# Mutating a helical minibinder against a Jeotgalibacillus STAS domain protein

The binder covers a surface of a STAS domain-containing protein from Jeotgalibacillus where loops, strands and helices place hydrophobic side chains among polar and charged ones. All structures and outcomes here come from computational prediction, with no laboratory measurement.

Target sequence: MNDIEKLTHENLVLTKKVQELESTIEDLSAPIISSIIPDTILVPLLGQLSDYRFNHIQSKILQGCVNRQIEHAVIDFTGLTYEDLDENGFELLSRQIDDLTGALQLMGIETLYVGFSPILIQRMVEYGQINLATIHAFSTFRTALQYLMDKKGLVFEKKELV

Starting minibinder, 83 residues: NDFYDFLEALKEYIEDNEENYDENELDFFYDMLDEQYEKGGELYSYEEIKERAEEYGVSPKIYAIFYYMLEEYLGHIEYLESQ

Co-folded model of the target and the binder:
């Protein structure tokens, strides 16, 4: 096997590794979606939890808020997997949630959390000492949507959907 | 019947905004709406939408957009009816 064949093989291996990493980044990406609710963004979390995801989420939201007034961000945990978390994982998650909530609050953005199971909340309180007074959580997206419609005094006529 | 009226309204919304999406993304949206119409009143779950989207090769942002199209519009109808 000559040097050209070895380099070609190594290039193929590296190319596949890059493709795998790009797929992982996309799976961990948190797209920012505009809601039908004014001044509101939707942020579904995809894939598995990591430190980079929350720092990345905060940065993406900040960039999306340049020259915009965003009042609410819905952070949707429904699609996340975290069954493999141990006590340290729940402690880290709790800190990350507190940090995100506090950072966005300083910008005048109220965070709404969707898709927290009761067990997830219990473990974050137990292991992470999360401050529930600063967390506004909903079991489903529709209950968060109803809260926002009530809070903003929004009434949409049925004909606006046709 | 309100559910089917909702699906027709959503289809019209997508038709009015086709310039925002490429052909593959539009194929995904229209096929999902047709399948939702045939399925009836129960929405596809987020996971079902994600699995179908992978067959079309659309990005996670696109299938999340479709999921929220269903959830926000149906949730809006339910809110109006609760008033």

Each variant is built from and compared with the template, the best design so far. All mutations are in the binder.

## 1. Y68R and E71Y

In the binder's fourth helix, Tyr68 lies against target Ile33, Leu42, Pro44 and Phe141 and hydrogen-bonds to Asp76. Glu71 contacts target Phe141 and forms a salt bridge with Arg142. For binding, the mutations are predicted to be strongly detrimental. The variant cannot be placed reliably, plausibly because a charge enters a largely hydrophobic patch while the salt bridge is removed.

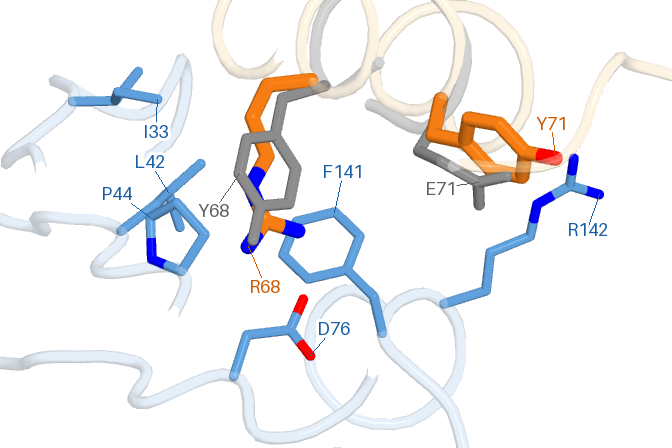
Y68R and E71Y overlaid on the template pose near target Asp76, Phe141 and Arg142, with old side chains gray, new ones orange and target residues blue. Throughout, dashed lines are the polar contacts of just the one model drawn; a bond that most other predictions lack is treated as absent in the text.

## 2. I14L, A64Y and E72D

Ile14, in the first helix, makes no lasting target contact, and Ala64 meets target Pro44. Glu72 hydrogen-bonds to target Ser35 and the Ile36 backbone and rests against Phe141. Affinity is estimated to be far below the template's. No dependable pose emerges; the shorter acid or the bulky tyrosine may disturb the fit.

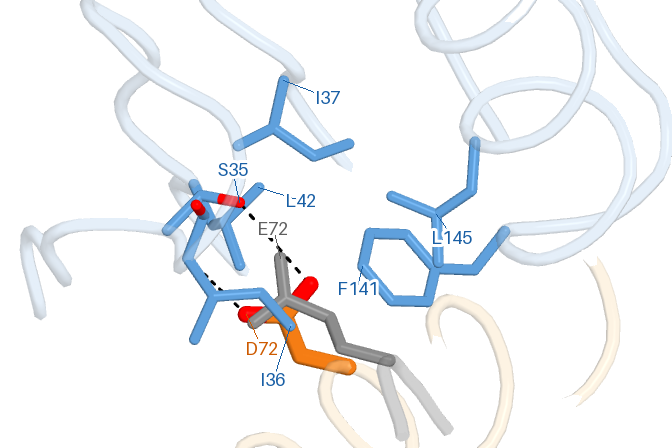
E72D near target Ser35, Ile36 and Phe141.

## 3. D2E, Y63F, E71S and E72D

Asp2 pairs with target Lys158, Tyr63 grazes target Leu46, and the glutamates engage target Arg142 and Ser35. The modelled association is weaker than the template's. Glu2 and Ser71 lose the salt bridges, which probably contributes, while Phe63 still grazes Leu46. Asp72 keeps its hydrogen bonds but trades target Phe141 for Leu42, and Tyr68 loses target Ile33 and Leu42.

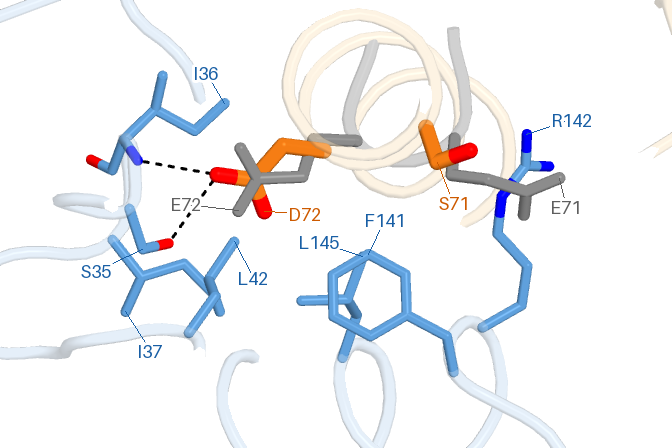
E72D and E71S near target Ser35, Phe141 and Arg142.

## 4. E72A and L80I

Glu72 bonds to the target's Ser35–Ile36 loop, and Leu80 contacts target Phe156 and Glu157. Relative to the template, predicted affinity is sharply lowered. The binding mode is uncertain, but alanine cannot make the glutamate's hydrogen bonds, a likely cause.

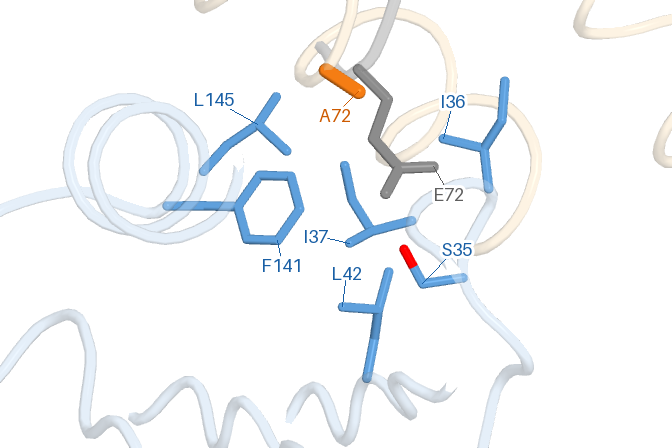
E72A near target Ser35, Ile36 and Leu145.

## 5. L43S and E71I

Leu43, in a binder loop, only brushes target Arg142, the salt-bridge partner of Glu71. These mutations are computed to harm binding severely, and no reliable complex results. Isoleucine cannot pair with arginine, although serine may also unsettle the loop.

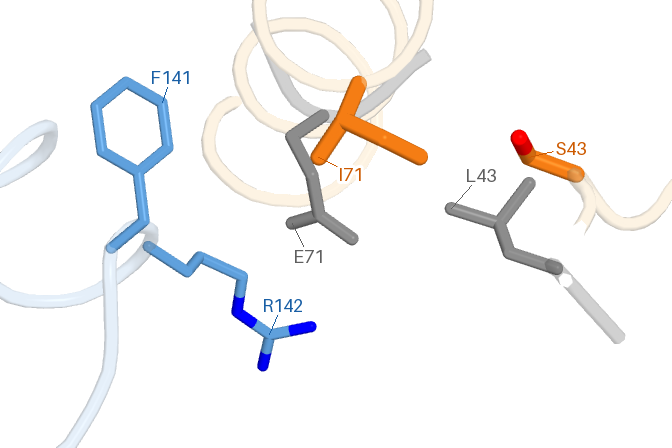
E71I and L43S near target Phe141 and Arg142.

## 6. A9D and A64M

Ala9, in the first helix, touches target Leu161, and Ala64 touches target Pro44. Estimated affinity is higher than the template's, and this variant becomes the template. Met64 reaches target Leu46 as well as Pro44, Glu72 gains target Leu145, and Asp9 has no persistent partner here. The flexible methionine plausibly fills hydrophobic space that alanine leaves empty, though it is not tested alone.

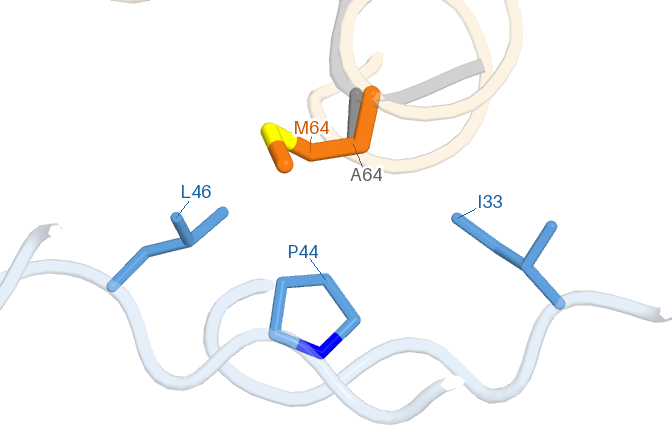
A64M near target Ile33, Pro44 and Leu46.

## 7. L43G, K61P, E71K and E78D

Lys61 rests against target Pro31. Glu71 and Glu78 both pair with target Arg142, which Leu43 brushes. The predicted interaction is much weaker than the template's, with no trustworthy pose. Lysine would repel the arginine, aspartate shortens its other partner, and proline may distort the fourth helix.

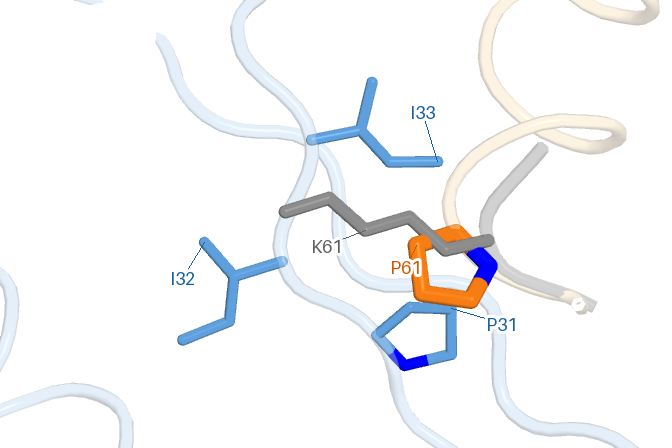
K61P overlaid on the template pose near target Pro31, Ile32 and Ile33.

## 8. E72D and L74M

Glu72 bonds to the target's Ser35–Ile36 loop and contacts Phe141 and Leu145, while Leu74 lies against target Arg142. Modelled affinity falls far below the template's. Met74 still meets Arg142 and Asp72 retains the hydrogen bonds, but it exchanges Phe141 and Leu145 for target Leu42. The binder shifts, bringing its Lys61 close to the like-charged target Lys60. Aspartate may be too short to hold the loop from the original position.

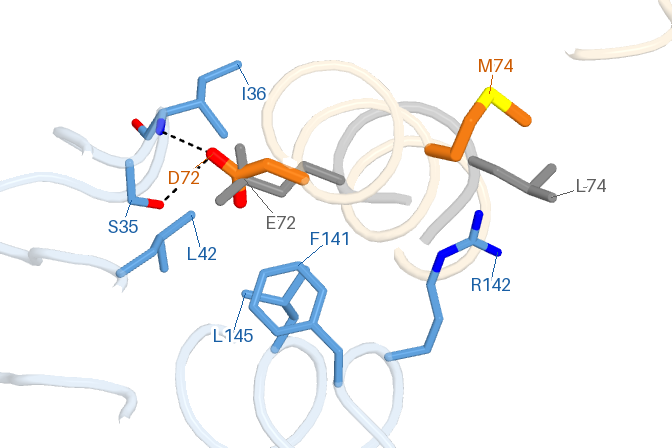
E72D and L74M near target Ser35, Arg142 and Leu145.

## 9. L43F and E71F

Leu43 lightly touches target Arg142, while Glu71 pairs with it and contacts target Phe141. The predicted effect on binding is strongly detrimental, and the placement is unresolved. An aromatic ring apparently cannot substitute for the acid, though added bulk in the binder loop could also matter.

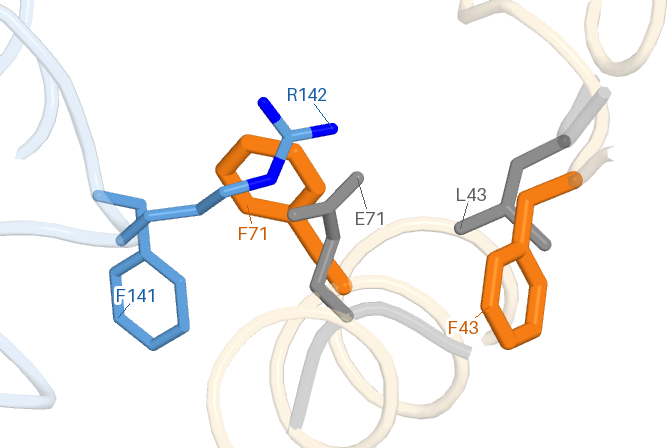
E71F and L43F near target Phe141 and Arg142.

## 10. Y79K and L80R

Near the binder's C-terminus, Tyr79 lies along target Gln146 and Met149 and hydrogen-bonds to Asp150; Leu80 has no stable contact in this template. Affinity is estimated to exceed the template's, so both mutations are carried forward. Neither new side chain holds a target contact, and the local contacts do not explain the gain. Elsewhere, binder Phe6 picks up target Phe156 and Glu157, while binder His76 loses target Met149.

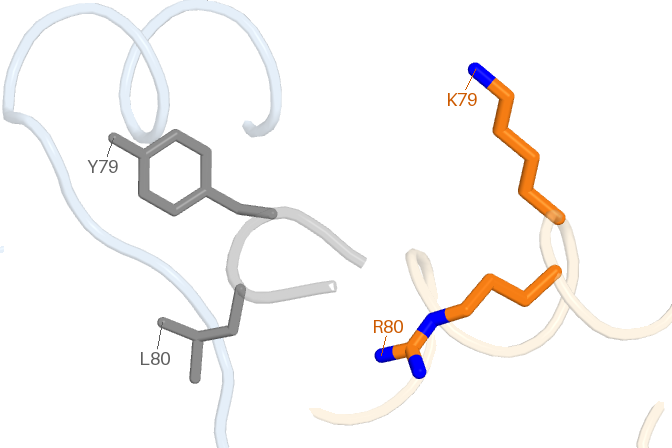
Y79K and L80R with the old binder overlaid on the new pose, and no target residue close enough to draw.

## 11. D9E, Y67K and Y68E

In this template Asp9 touches target Lys159, Tyr67 skims target Phe141, and Tyr68 occupies the hydrophobic patch beside target Asp76. The computed association is far weaker, without a credible pose. Glu68 would remove the ring and put a negative charge next to Asp76, probably the largest liability.

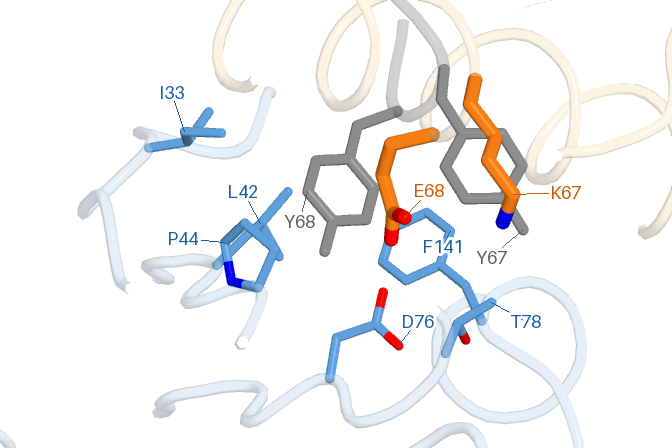
Y68E and Y67K overlaid on the template pose near target Leu42, Asp76 and Phe141.

## 12. F6W and Y68M

Phe6 contacts target Phe156, Glu157 and Lys158, and Tyr68 combines hydrophobic packing with its bond to target Asp76. Predicted affinity is lowered relative to the template. Trp6 keeps only Phe156. Met68 preserves most of the packing but loses target Ile33 and the hydrogen bond, suggesting that a hydrophobic chain only partly replaces tyrosine.

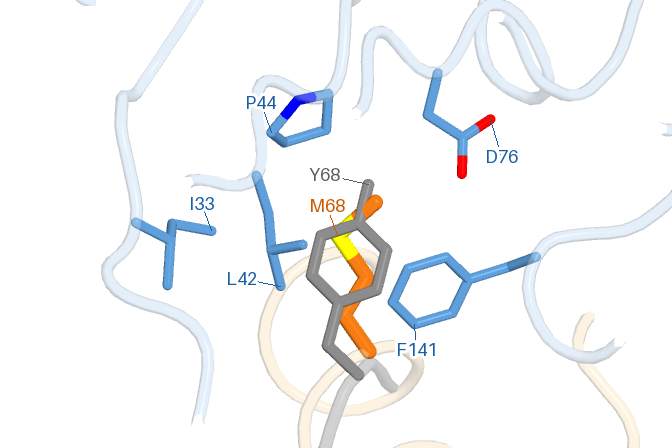
Y68M near target Ile33, Asp76 and Phe141.

## 13. D5N, F6Y, M64R and E78V

Asp5 and Glu78 form salt bridges with target Lys158 and Arg142, respectively. Phe6 lies along target Phe156 to Lys158, and Met64 covers target Pro44 and Leu46. The set is predicted to impair binding greatly, leaving no reliable pose. Removing the acids and putting a charge on a hydrophobic surface could each contribute.

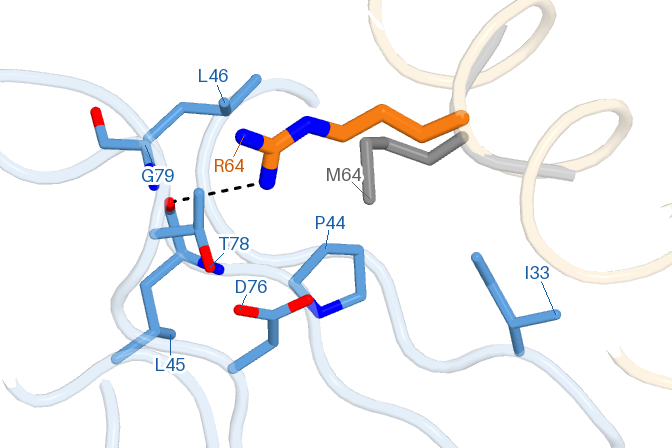
M64R near target Pro44, Leu46 and Asp76.

## 14. E8D and K79Y

Neither Glu8 nor Lys79 keeps a regular target contact. Estimated affinity is close to the template's, and the template is retained. Asp8 remains unengaged, while the restored Tyr79 touches and hydrogen-bonds to target Gln146. That contact appears to add little.

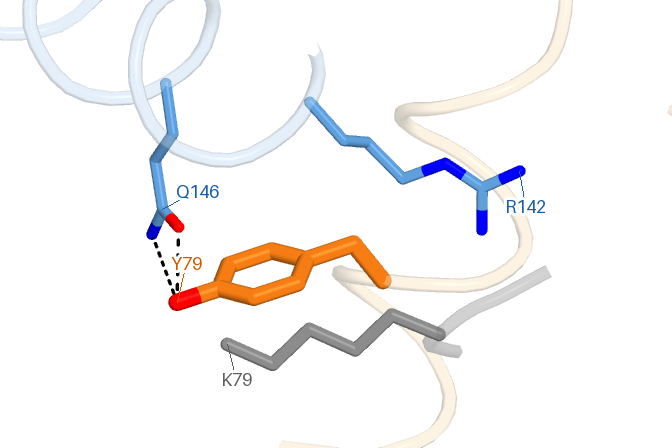
K79Y near target Arg142 and Gln146.

## 15. E71K, H76Y and E78V

Glu71 and Glu78 both bind target Arg142, and His76 rests on target Phe156. The modelled interaction is much weaker than the template's, and the binder's position is uncertain. Arg142 would lose its acidic partners and face a lysine, a likely cause whatever the larger Tyr76 does.

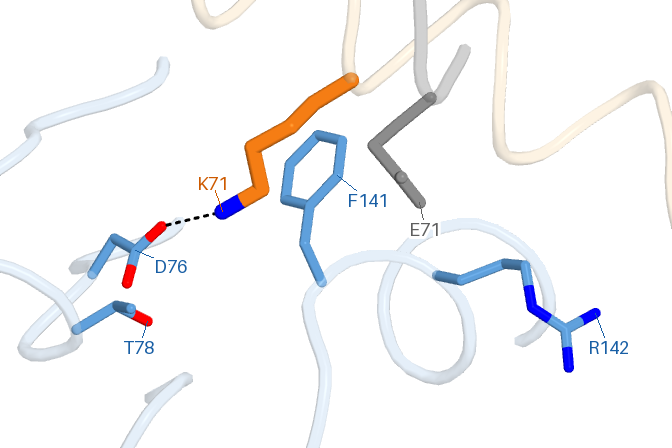
E71K near target Phe141 and Arg142.

## 16. Y46K, Y67E, Y68N and E72M

Tyr46, in the third helix, contacts target Thr78 and Gly79, and Tyr67 skims target Phe141. Tyr68 and Glu72 hydrogen-bond to target Asp76 and Ser35, respectively. Predicted affinity drops steeply relative to the template, and no convincing complex forms. Asparagine probably cannot fill the tyrosine's space, and methionine lacks the carboxylate that holds the target loop.

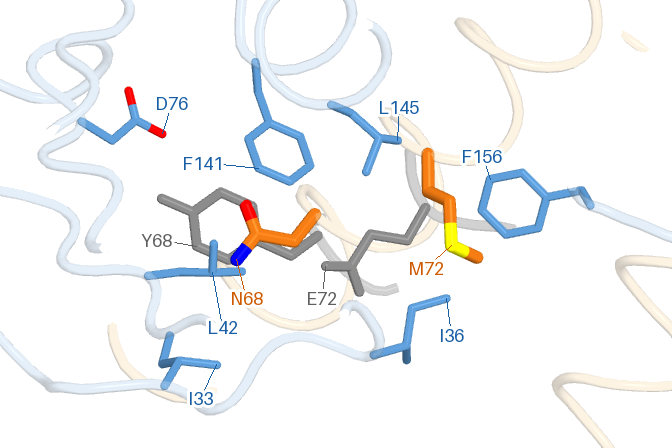
E72M and Y68N overlaid on the template pose near target Ile36, Asp76 and Phe141.

## 17. I65T, L74A and K79Y

Ile65 touches target Ile33, while Leu74 and Lys79 have no lasting contacts in this template. The mutations are predicted to benefit binding, and all are carried forward. Thr65 keeps Ile33, and Ala74 brushes target Arg142. Tyr79 now lies along target Gln146, Met149 and Leu154 and hydrogen-bonds to Asp150. Because K79Y brings no predicted gain alongside E8D, the smaller residues at 65 and 74 may help the helix settle and seat the ring.

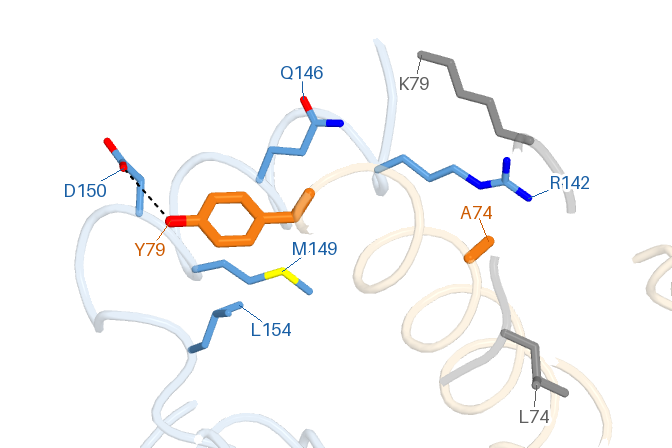
K79Y and L74A near target Arg142, Met149 and Asp150, with the old binder overlaid on the new pose.

## 18. P60V, Y73F, H76A and I77L

Pro60 contacts target Leu28, and His76 contacts target Met149 and Phe156; Tyr73 and Ile77 have no consistent partners here. Affinity is estimated to be higher than the template's, and the variant replaces it. Phe73 meets target Ile36, and Ala76 keeps the histidine's contacts. Val60 grazes target Leu28, Pro31 and Leu46, while Leu77 remains unengaged. Less polar side chains may suit this hydrophobic stretch, but no single mutation can be credited.

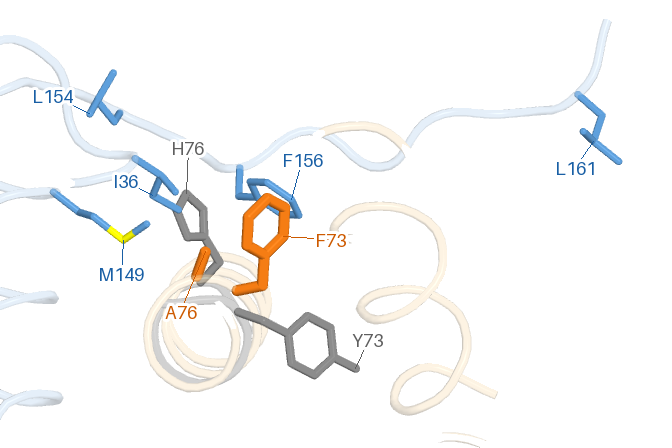
H76A and Y73F near target Ile36, Met149 and Phe156.

## The resulting design

Variant 18 is the best overall, with a confidently modelled interface and predicted binding far better than that of the start. It carries A9D, P60V, A64M, I65T, Y73F, L74A, H76A, I77L and L80R, with Tyr79 restored.

Final sequence: NDFYDFLEDLKEYIEDNEENYDENELDFFYDMLDEQYEKGGELYSYEEIKERAEEYGVSVKIYMTFYYMLEEFAGALEYRESQ

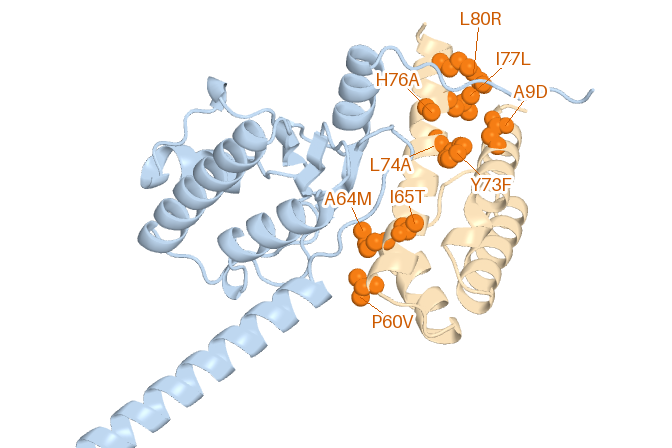
The final complex, with the target pale blue, the binder pale orange and side chains that differ from the start as orange spheres.

## What the predictions favor

The binder's fourth helix carries most of the interface. The predictions favor tyrosine at 68, covering target Ile33, Leu42, Pro44 and Phe141 while bonding to Asp76. They favor glutamate at 71 for target Arg142, supported by Glu78, and glutamate at 72, long enough to hold target Ser35 and Ile36 while touching Phe141 and Leu145. Every variant altering these positions has lower predicted affinity, although each includes other mutations.

Around this core, the best design places Met64 on target Pro44, Phe73 on target Ile36 and a small Ala76 against target Met149 and Phe156, with small side chains also at 65 and 74. Tyr79 bonds to target Asp150 but appears dispensable in some backgrounds. Arg80 ends up bonded to the target Phe156 backbone, and binder Asp5 and Glu12 pair with target Lys158 and Lys159.

The predictions argue against charged side chains at 64 or 68, neutral or positive replacements for the acids facing target Arg142, and shortening Glu72 or removing its carboxylate.